Fitting a minibinder to a DUF1844 protein

The surface this binder covers is helical, a strip of nonpolar side chains bordered by lysines, arginines and acidic residues. It belongs to a DUF1844 domain-containing protein from Myxococcia, and the binder is a three-helix design of 92 residues. Every structure and binding verdict here comes from prediction rather than experiment.

Target sequence: MKTEDKTNSNDSFPADEIPGINFSAFIFSLSHTANMQLEEAQNGGESGKAQLILAKQTIEILEMLKEKTQGNLERDEEKMLASLLFDLRMRFVEAKKKCI

Starting binder: QEEVEEILEELEETIEEAEEFTEIYYEKALEDDDDEEEVEEDIERYKEEIKDLVKKVREKFKKLKNFPLTEEEIEELRFLFIFENIFKKFLQ

Folding the sequences together gives this model.
């Protein structure tokens, strides 16, 4: 039951298994890491270029995951992966332009 | 109800098109060995096309505000709101 208009993840059918990482949490964690690297890349210099390389690696990991999981994701997982890649790709181009 | 479904279909198609242009935009930016002015002009052209698609997405979201939505329609839109938040940051 919602006591207020907020989302409660505990109402989403907990399983008997101890929950570890699920696919959505995993790709979100990768995306969060890449976003931090892209934010640090805007500081520029050689440190900024190193952060761009790390962020590009994370984007490549997500692209590999998309290919390897093709046809095997639930609708929610597929859309989340697509939206994270979309966000990271746009942020990467903008961060690269600022990292001179 | 049928108008809401049509708008949702158009919204999803527009988002898919924006995703395709974003991939091209990203791949062009990776061509670091070409510091030529042509590569930079292509990147700016793709960025403008993405901005145009983003505006279409936002207009379709505004149309949906004119309709009462069921809880199922609101849940479907939740994933699409992720794109709107990304678009707001990009346009700024």

Each round mutates the binder and compares the result with the parent sequence, the best design up to that point.

Problem: Tyr26, on the binder's first helix, rests against the target's Ile59, Arg89, Phe92 and Val93. What does Tyr26Leu do to predicted binding?

Solution: Negative, and strongly so. The variant cannot be placed reliably on the target. Leucine is shorter and has no ring, so it probably cannot span the same patch.

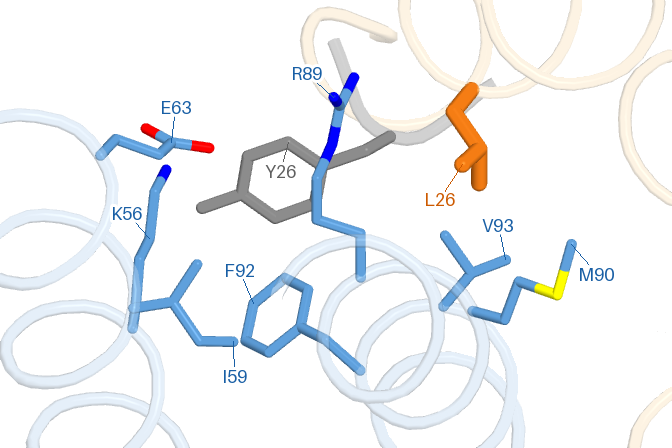
Tyr26Leu near target Ile59, Arg89, Phe92 and Val93, with the old side chain gray, the new one orange and target residues blue. Each close-up shows one of several predicted models, with close polar atoms joined by dashes; the text follows the consensus of the predictions, so the two can differ.

Problem: Also on the first helix, Ala18 grazes target Phe86 and Glu23 lies against target Arg89. How would you characterise the impact of Ala18Phe/Glu23His on the bound state?

Solution: The modelled complex is destabilised, and its arrangement becomes uncertain. The added ring may crowd the interface, or Arg89 may miss its acidic neighbour, but the paired mutations cannot be separated.

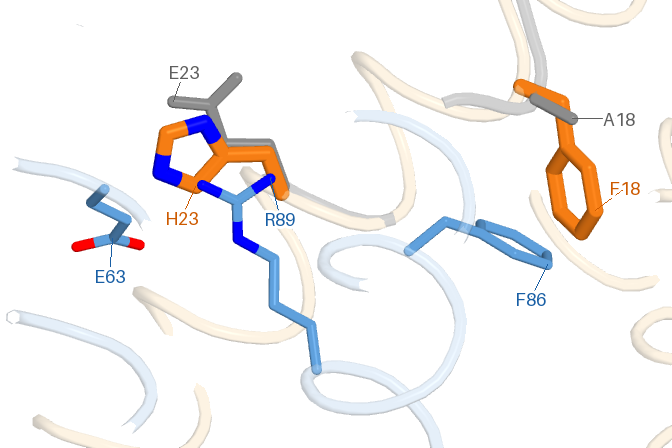
Ala18Phe/Glu23His with target Glu63, Phe86 and Arg89.

Problem: Binder Ala29 touches target Val93 and makes a backbone hydrogen bond to target Lys96. Should we worry that Ala29Trp might wreck binding?

Solution: Yes, binding is predicted to worsen, and no dependable complex emerges. Where a backbone comes this close to the target, there is probably little room for tryptophan.

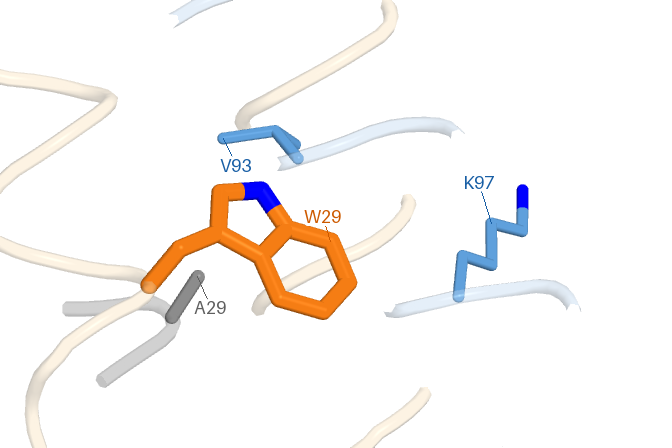
Ala29Trp beside target Val93 and Lys97.

Problem: Binder Glu19 brushes the target's Ala82 and Phe86, while Tyr26 occupies its patch around target Phe92. What is the expected effect of Glu19Asp/Tyr26Phe?

Solution: Negative. Asp19 makes only glancing contacts, and Phe26 keeps target Ile59, Arg89 and Phe92 but loses Val93. Binder Tyr25 and Ile50 pick up target Met90, without making up the difference. The missing hydroxyl may matter, though the shorter acid could also be responsible.

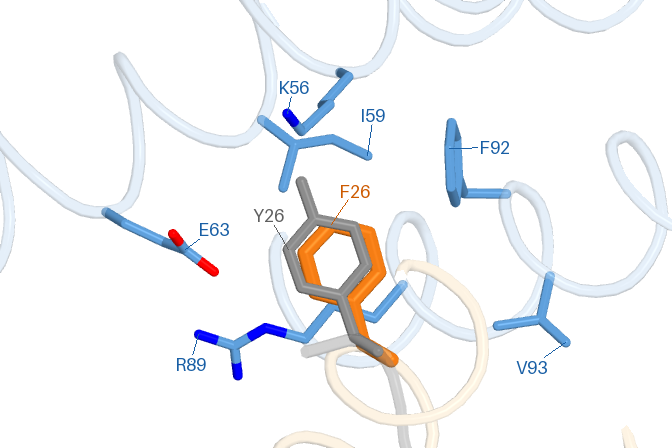
Tyr26Phe among target Ile59, Glu63, Arg89, Phe92 and Val93.

Problem: Binder Glu12 forms a salt bridge with target Lys79, and Glu19 sits lightly against target Ala82 and Phe86. How does Glu12Lys/Glu19Lys affect the bound state?

Solution: It is predicted to be destabilised, with no trustworthy placement of the binder. Reversing both charges brings lysines toward a surface that already carries Lys79 and Arg89, so repulsion is plausible.

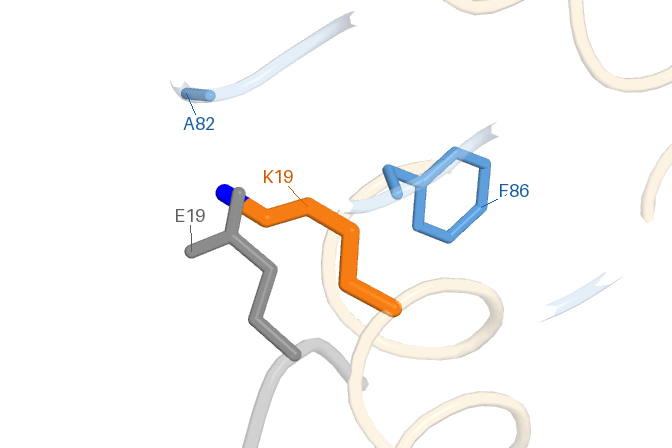
Glu19Lys next to target Ala82 and Phe86.

Problem: Thr22, midway along the binder's first helix, nestles against the target's Phe86 and Arg89. Is Thr22Tyr cause for concern?

Solution: Yes, predicted binding weakens and the binding mode is left unresolved. A space that suits compact threonine may be too tight for an aromatic ring.

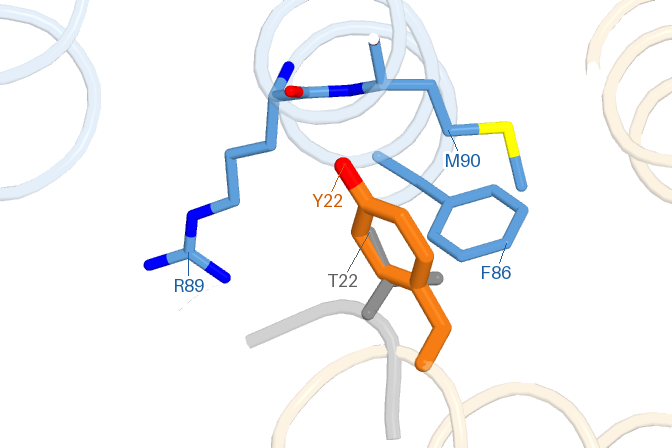
Thr22Tyr with target Phe86, Arg89 and Met90.

Problem: With the same threonine against target Phe86 and Arg89, what is the effect of Thr22Leu?

Solution: Negative, according to the prediction, which again finds no convincing complex. Leucine and tyrosine are both larger than threonine, so size is a reasonable suspect, although both also remove its short polar branch.

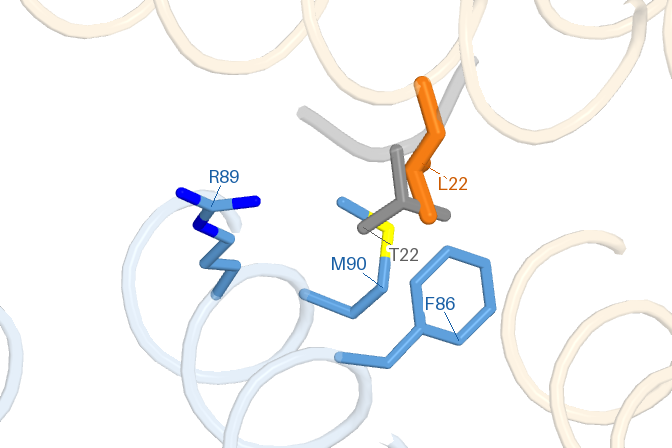
Thr22Leu with target Phe86, Arg89 and Met90.

Problem: Binder Ala18 only skims target Phe86. How would you describe the bound state after Ala18Arg?

Solution: It is predicted to be about as stable as before. Arg18 leans on target Phe86, and binder Tyr25 and Ile50 reach target Met90. However, binder Phe83 and Ile86 both leave Phe86, and Ile86 also leaves target Asp87. The gains and losses seem to cancel.

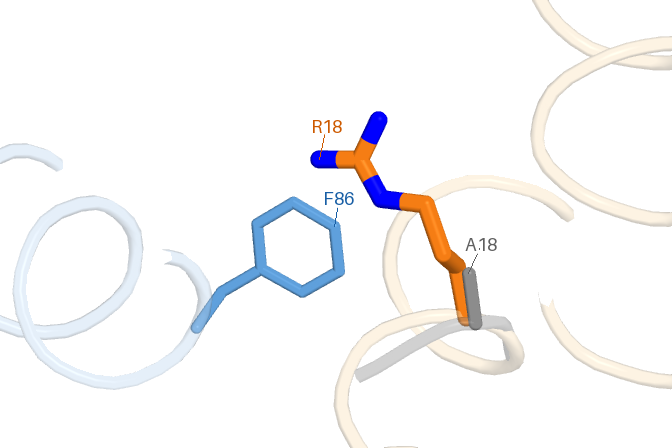
Ala18Arg beside target Phe86.

Problem: Binder Tyr26 covers target Ile59, Arg89, Phe92 and Val93. Lys47, on the second helix, pairs with target Glu94 but also lies near target Lys97. Could Tyr26Glu/Lys47Trp damage binding?

Solution: Yes, it is expected to, and the binder's position becomes doubtful. Placing a charge on a mostly nonpolar patch is likely costly, though the loss of the lysine's salt bridge may contribute.

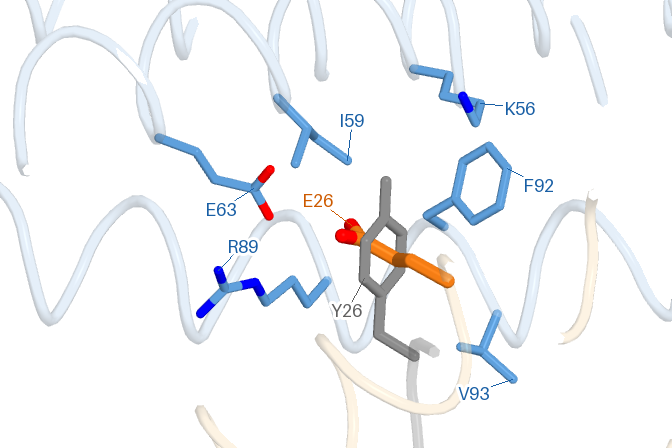
Tyr26Glu, with the variant laid onto the earlier design's pose, near target Ile59, Arg89, Phe92 and Val93.

Problem: Binder Glu12 and Lys47 form salt bridges with target Lys79 and Glu94, respectively. What does Glu12Leu/Lys47Glu do to predicted binding?

Solution: The effect is neutral. Leu12 finds no lasting partner. Glu47 pairs with target Lys97, which binder Glu44 gives up, but now faces the similarly charged Glu94. These charge pairs look negotiable, perhaps because water competes for them.

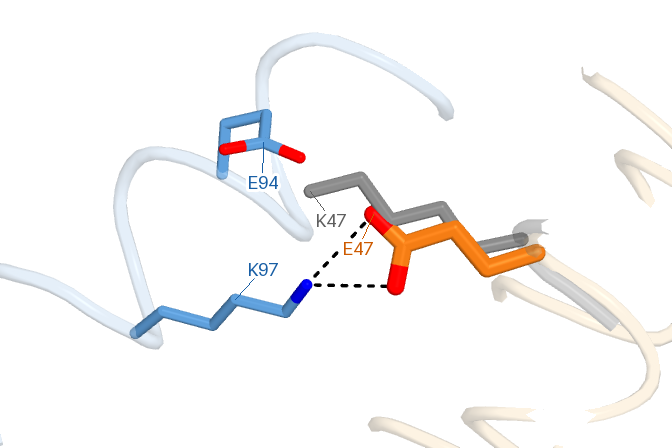
Lys47Glu with target Glu94 and Lys97.

Problem: On the binder's third helix, Glu76 pairs with target Arg75 and Phe90 rests on target Met90. What is the impact of Glu76Tyr/Phe90Ala on the bound state?

Solution: Its modelled stability is essentially unaltered. Tyr76 just brushes Arg75, and Ala90 grazes target Asp87. Binder Phe83 loses target Ser83 and binder Ile86 loses target Phe86, while Tyr25 gains Met90, possibly standing in for the missing ring.

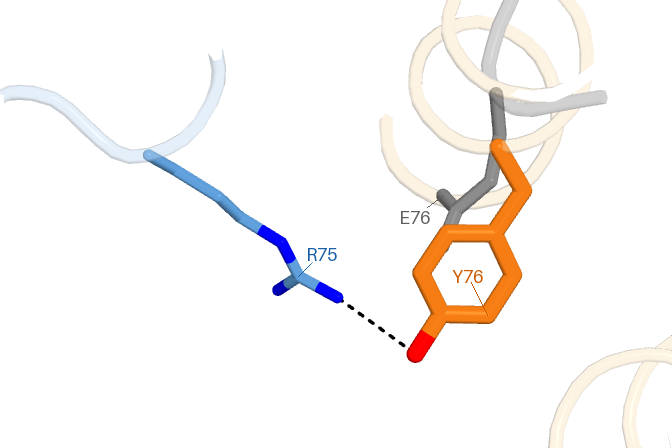
Glu76Tyr beside target Arg75.

Problem: Phe90 sits near the binder's C-terminus, against target Met90. Should Phe90Glu worry us?

Solution: No, it seems to leave predicted binding alone, even though Glu90 makes no persistent contact. With alanine also tolerated here, the ring appears dispensable.

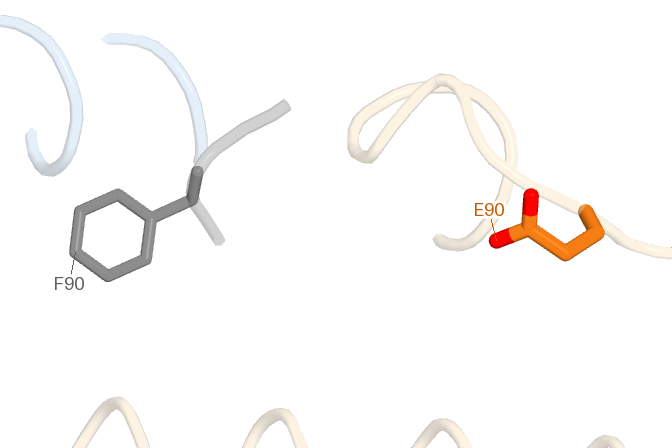
Phe90Glu, with the old binder laid onto the new pose and no target residue near enough to draw.

Problem: Binder Tyr25 touches target Val93 and hydrogen-bonds to target Glu94, while Asp34, in the loop after the first helix, has no regular partner. What is the effect of Tyr25Phe/Asp34Leu?

Solution: Positive, in the prediction, and this becomes the parent sequence. Phe25 keeps Val93 without the hydrogen bond, and Leu34 reaches target Ile100. Binder Val39 gains target Lys97 and Ile100, and binder Ile43 gains Val93. The salt bridges from binder Asp32 and Glu44 to target Lys96 and Lys97 disappear. Broader nonpolar contact probably outweighs the polar losses, though neither mutation can be credited individually.

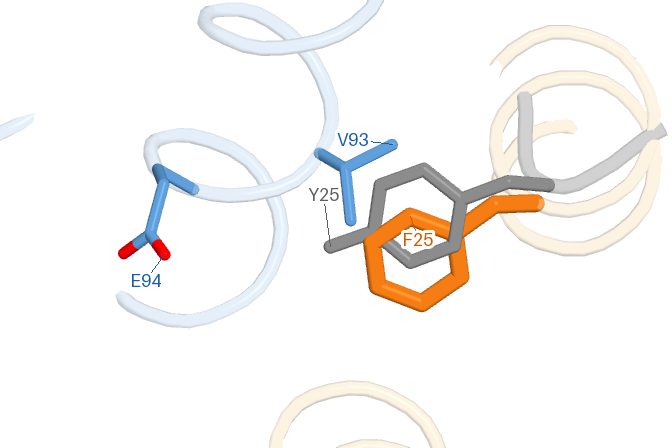
Tyr25Phe with target Val93 and Glu94.

Problem: In the new parent, second-helix Ile43 meets target Val93 and Lys97, and third-helix Ile82 grazes target Ser83. How does the bound state respond to Ile43Met/Ile82Val?

Solution: Its predicted stability hardly changes, so the parent stays. Met43 keeps Val93 and trades Lys97 for target Glu94, while Val82 still grazes Ser83. Both swaps preserve nonpolar character, which may be enough here.

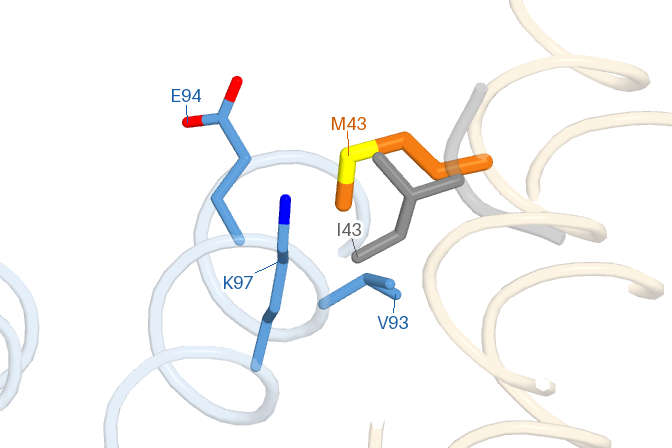
Ile43Met near target Val93, Glu94 and Lys97.

Problem: Binder Tyr26 now contacts target Ile59, Arg89 and Phe92, and third-helix Phe83 covers target Ala82, Ser83 and Phe86. Might Tyr26Trp/Phe83Met wreck binding?

Solution: Yes, binding is predicted to be far worse. Trp26 keeps those neighbours and even hydrogen-bonds to target Glu63, while Met83 retains only Phe86. Elsewhere, binder Glu12, Glu23 and Val39 lose target Lys79, Arg89 and Lys97, respectively. The larger ring may shift the binder, but this round cannot assign the cost to either mutation.

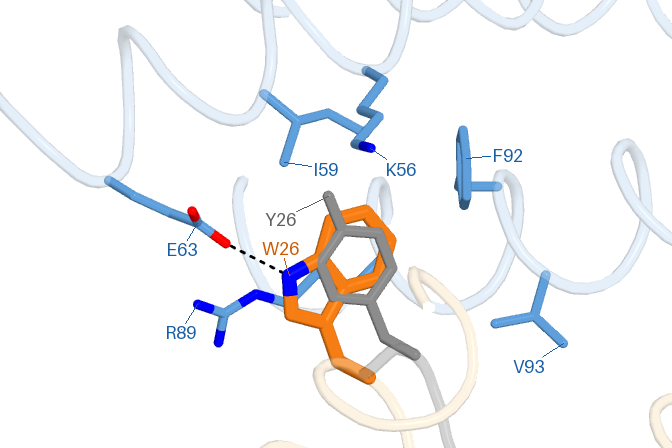
Tyr26Trp among target Ile59, Glu63, Arg89 and Phe92.

Problem: Leu80, on the binder's third helix, has no consistent contact with the target. What is the effect of Leu80Tyr?

Solution: Predicted binding improves, and the mutation joins the parent sequence. Tyr80 lightly touches the target's Arg75 and Lys79, while binder Glu12 loses its bridge to Lys79 and Thr22 loses target Arg89. Tyrosine can sit well beside long basic side chains, but such faint contacts do not really explain the gain.

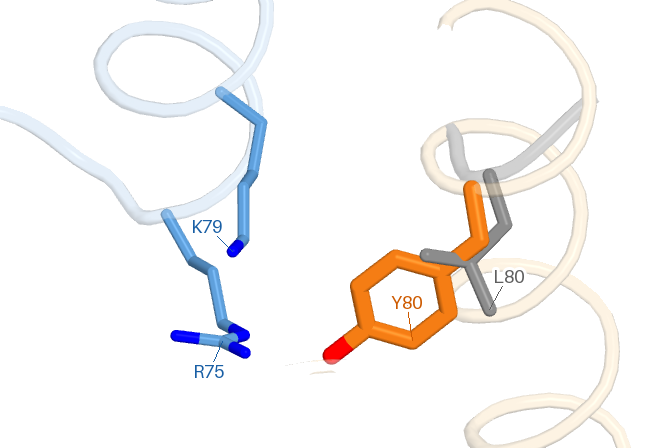
Leu80Tyr beside target Arg75 and Lys79.

Problem: Binder Glu76 pairs with target Arg75, and binder Phe83 lies across target Ala82, Ser83 and Phe86. How would you characterise the impact of Glu76Asp/Phe83Thr?

Solution: The modelled complex is about equally stable, and the parent is kept. Asp76 preserves the salt bridge, while Thr83 holds only Phe86. Binder Phe87 gains target Met90, and Glu12 loses a bridge it had formed with Arg75. Position 83 apparently does not require a ring.

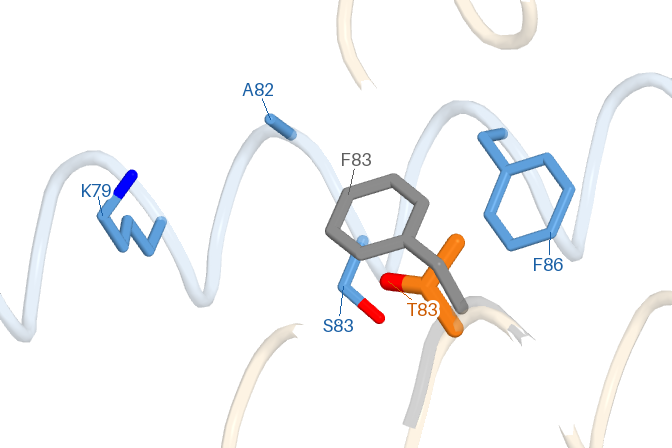
Phe83Thr with target Lys79, Ala82, Ser83 and Phe86.

Problem: Binder Phe83 still contacts target Ala82, Ser83 and Phe86. Should we worry about Phe83Met on its own?

Solution: No, it is predicted to enhance binding, and it is carried forward. Met83 keeps Ser83 and Phe86, and binder Ile15, Ala18 and Glu19 close in on Phe86 too. Binder Ile86 leaves that ring, while Glu12 and Glu23 lose contacts with target Arg75 and Arg89. Flexible methionine may let the first helix settle closer while covering more than threonine does. This also points to Trp26 as the trouble in the earlier pairing, although that parent lacked Tyr80.

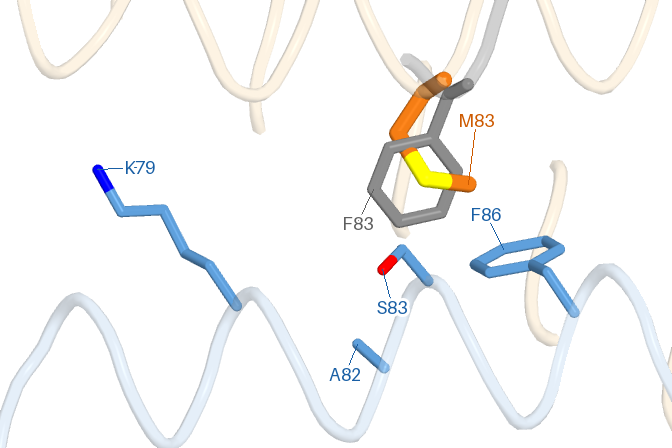
Phe83Met with target Lys79, Ala82, Ser83 and Phe86.

The best design overall carries Tyr25Phe/Asp34Leu/Leu80Tyr/Phe83Met. Its interface is modelled with confidence, and its predicted binding is far better than that of the starting design.

Final binder: QEEVEEILEELEETIEEAEEFTEIFYEKALEDDLDEEEVEEDIERYKEEIKDLVKKVREKFKKLKNFPLTEEEIEELRFYFIMENIFKKFLQ

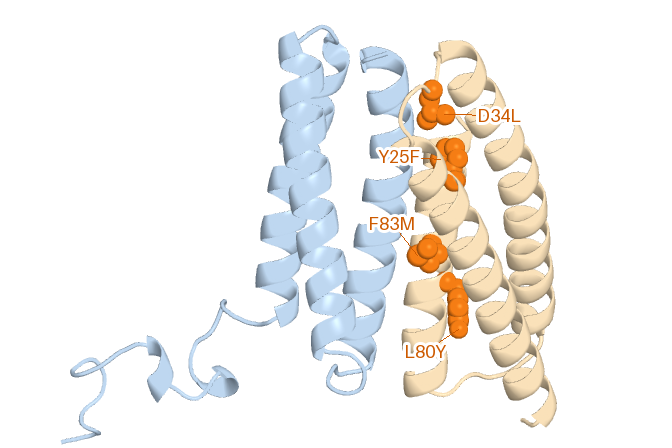
The whole final complex, with the target pale blue, the binder pale orange and side chains that differ from the start as orange spheres.

The predictions favor a binder that closely covers the target's Phe86, Met90, Phe92 and Val93, along with the stem of Arg89. On the first helix, they favor tyrosine at position 26, against target Ile59, Arg89 and Phe92, since every variant replacing it fares worse, whether alone or paired. Nearby they favor compact residues: threonine at 22 against target Phe86 and Arg89, and alanine at 29 against target Val93.

Around that core, the preference is for nonpolar contact. Binder Phe25 and Leu34 help as a pair, although Leu34's own contact does not persist in the final model, where binder Val39 and Ile43 cover target Val93, Lys97 and Ile100 between them. On the third helix, methionine is preferred at 83, beside target Phe86, and tyrosine at 80, for less evident reasons. Binder position 90 is permissive, and several salt bridges can be given up at little predicted cost.

The changes to avoid are added bulk at binder positions 22 and 29, replacement of Tyr26, and lysines at 12 and 19 together, facing the target's basic residues.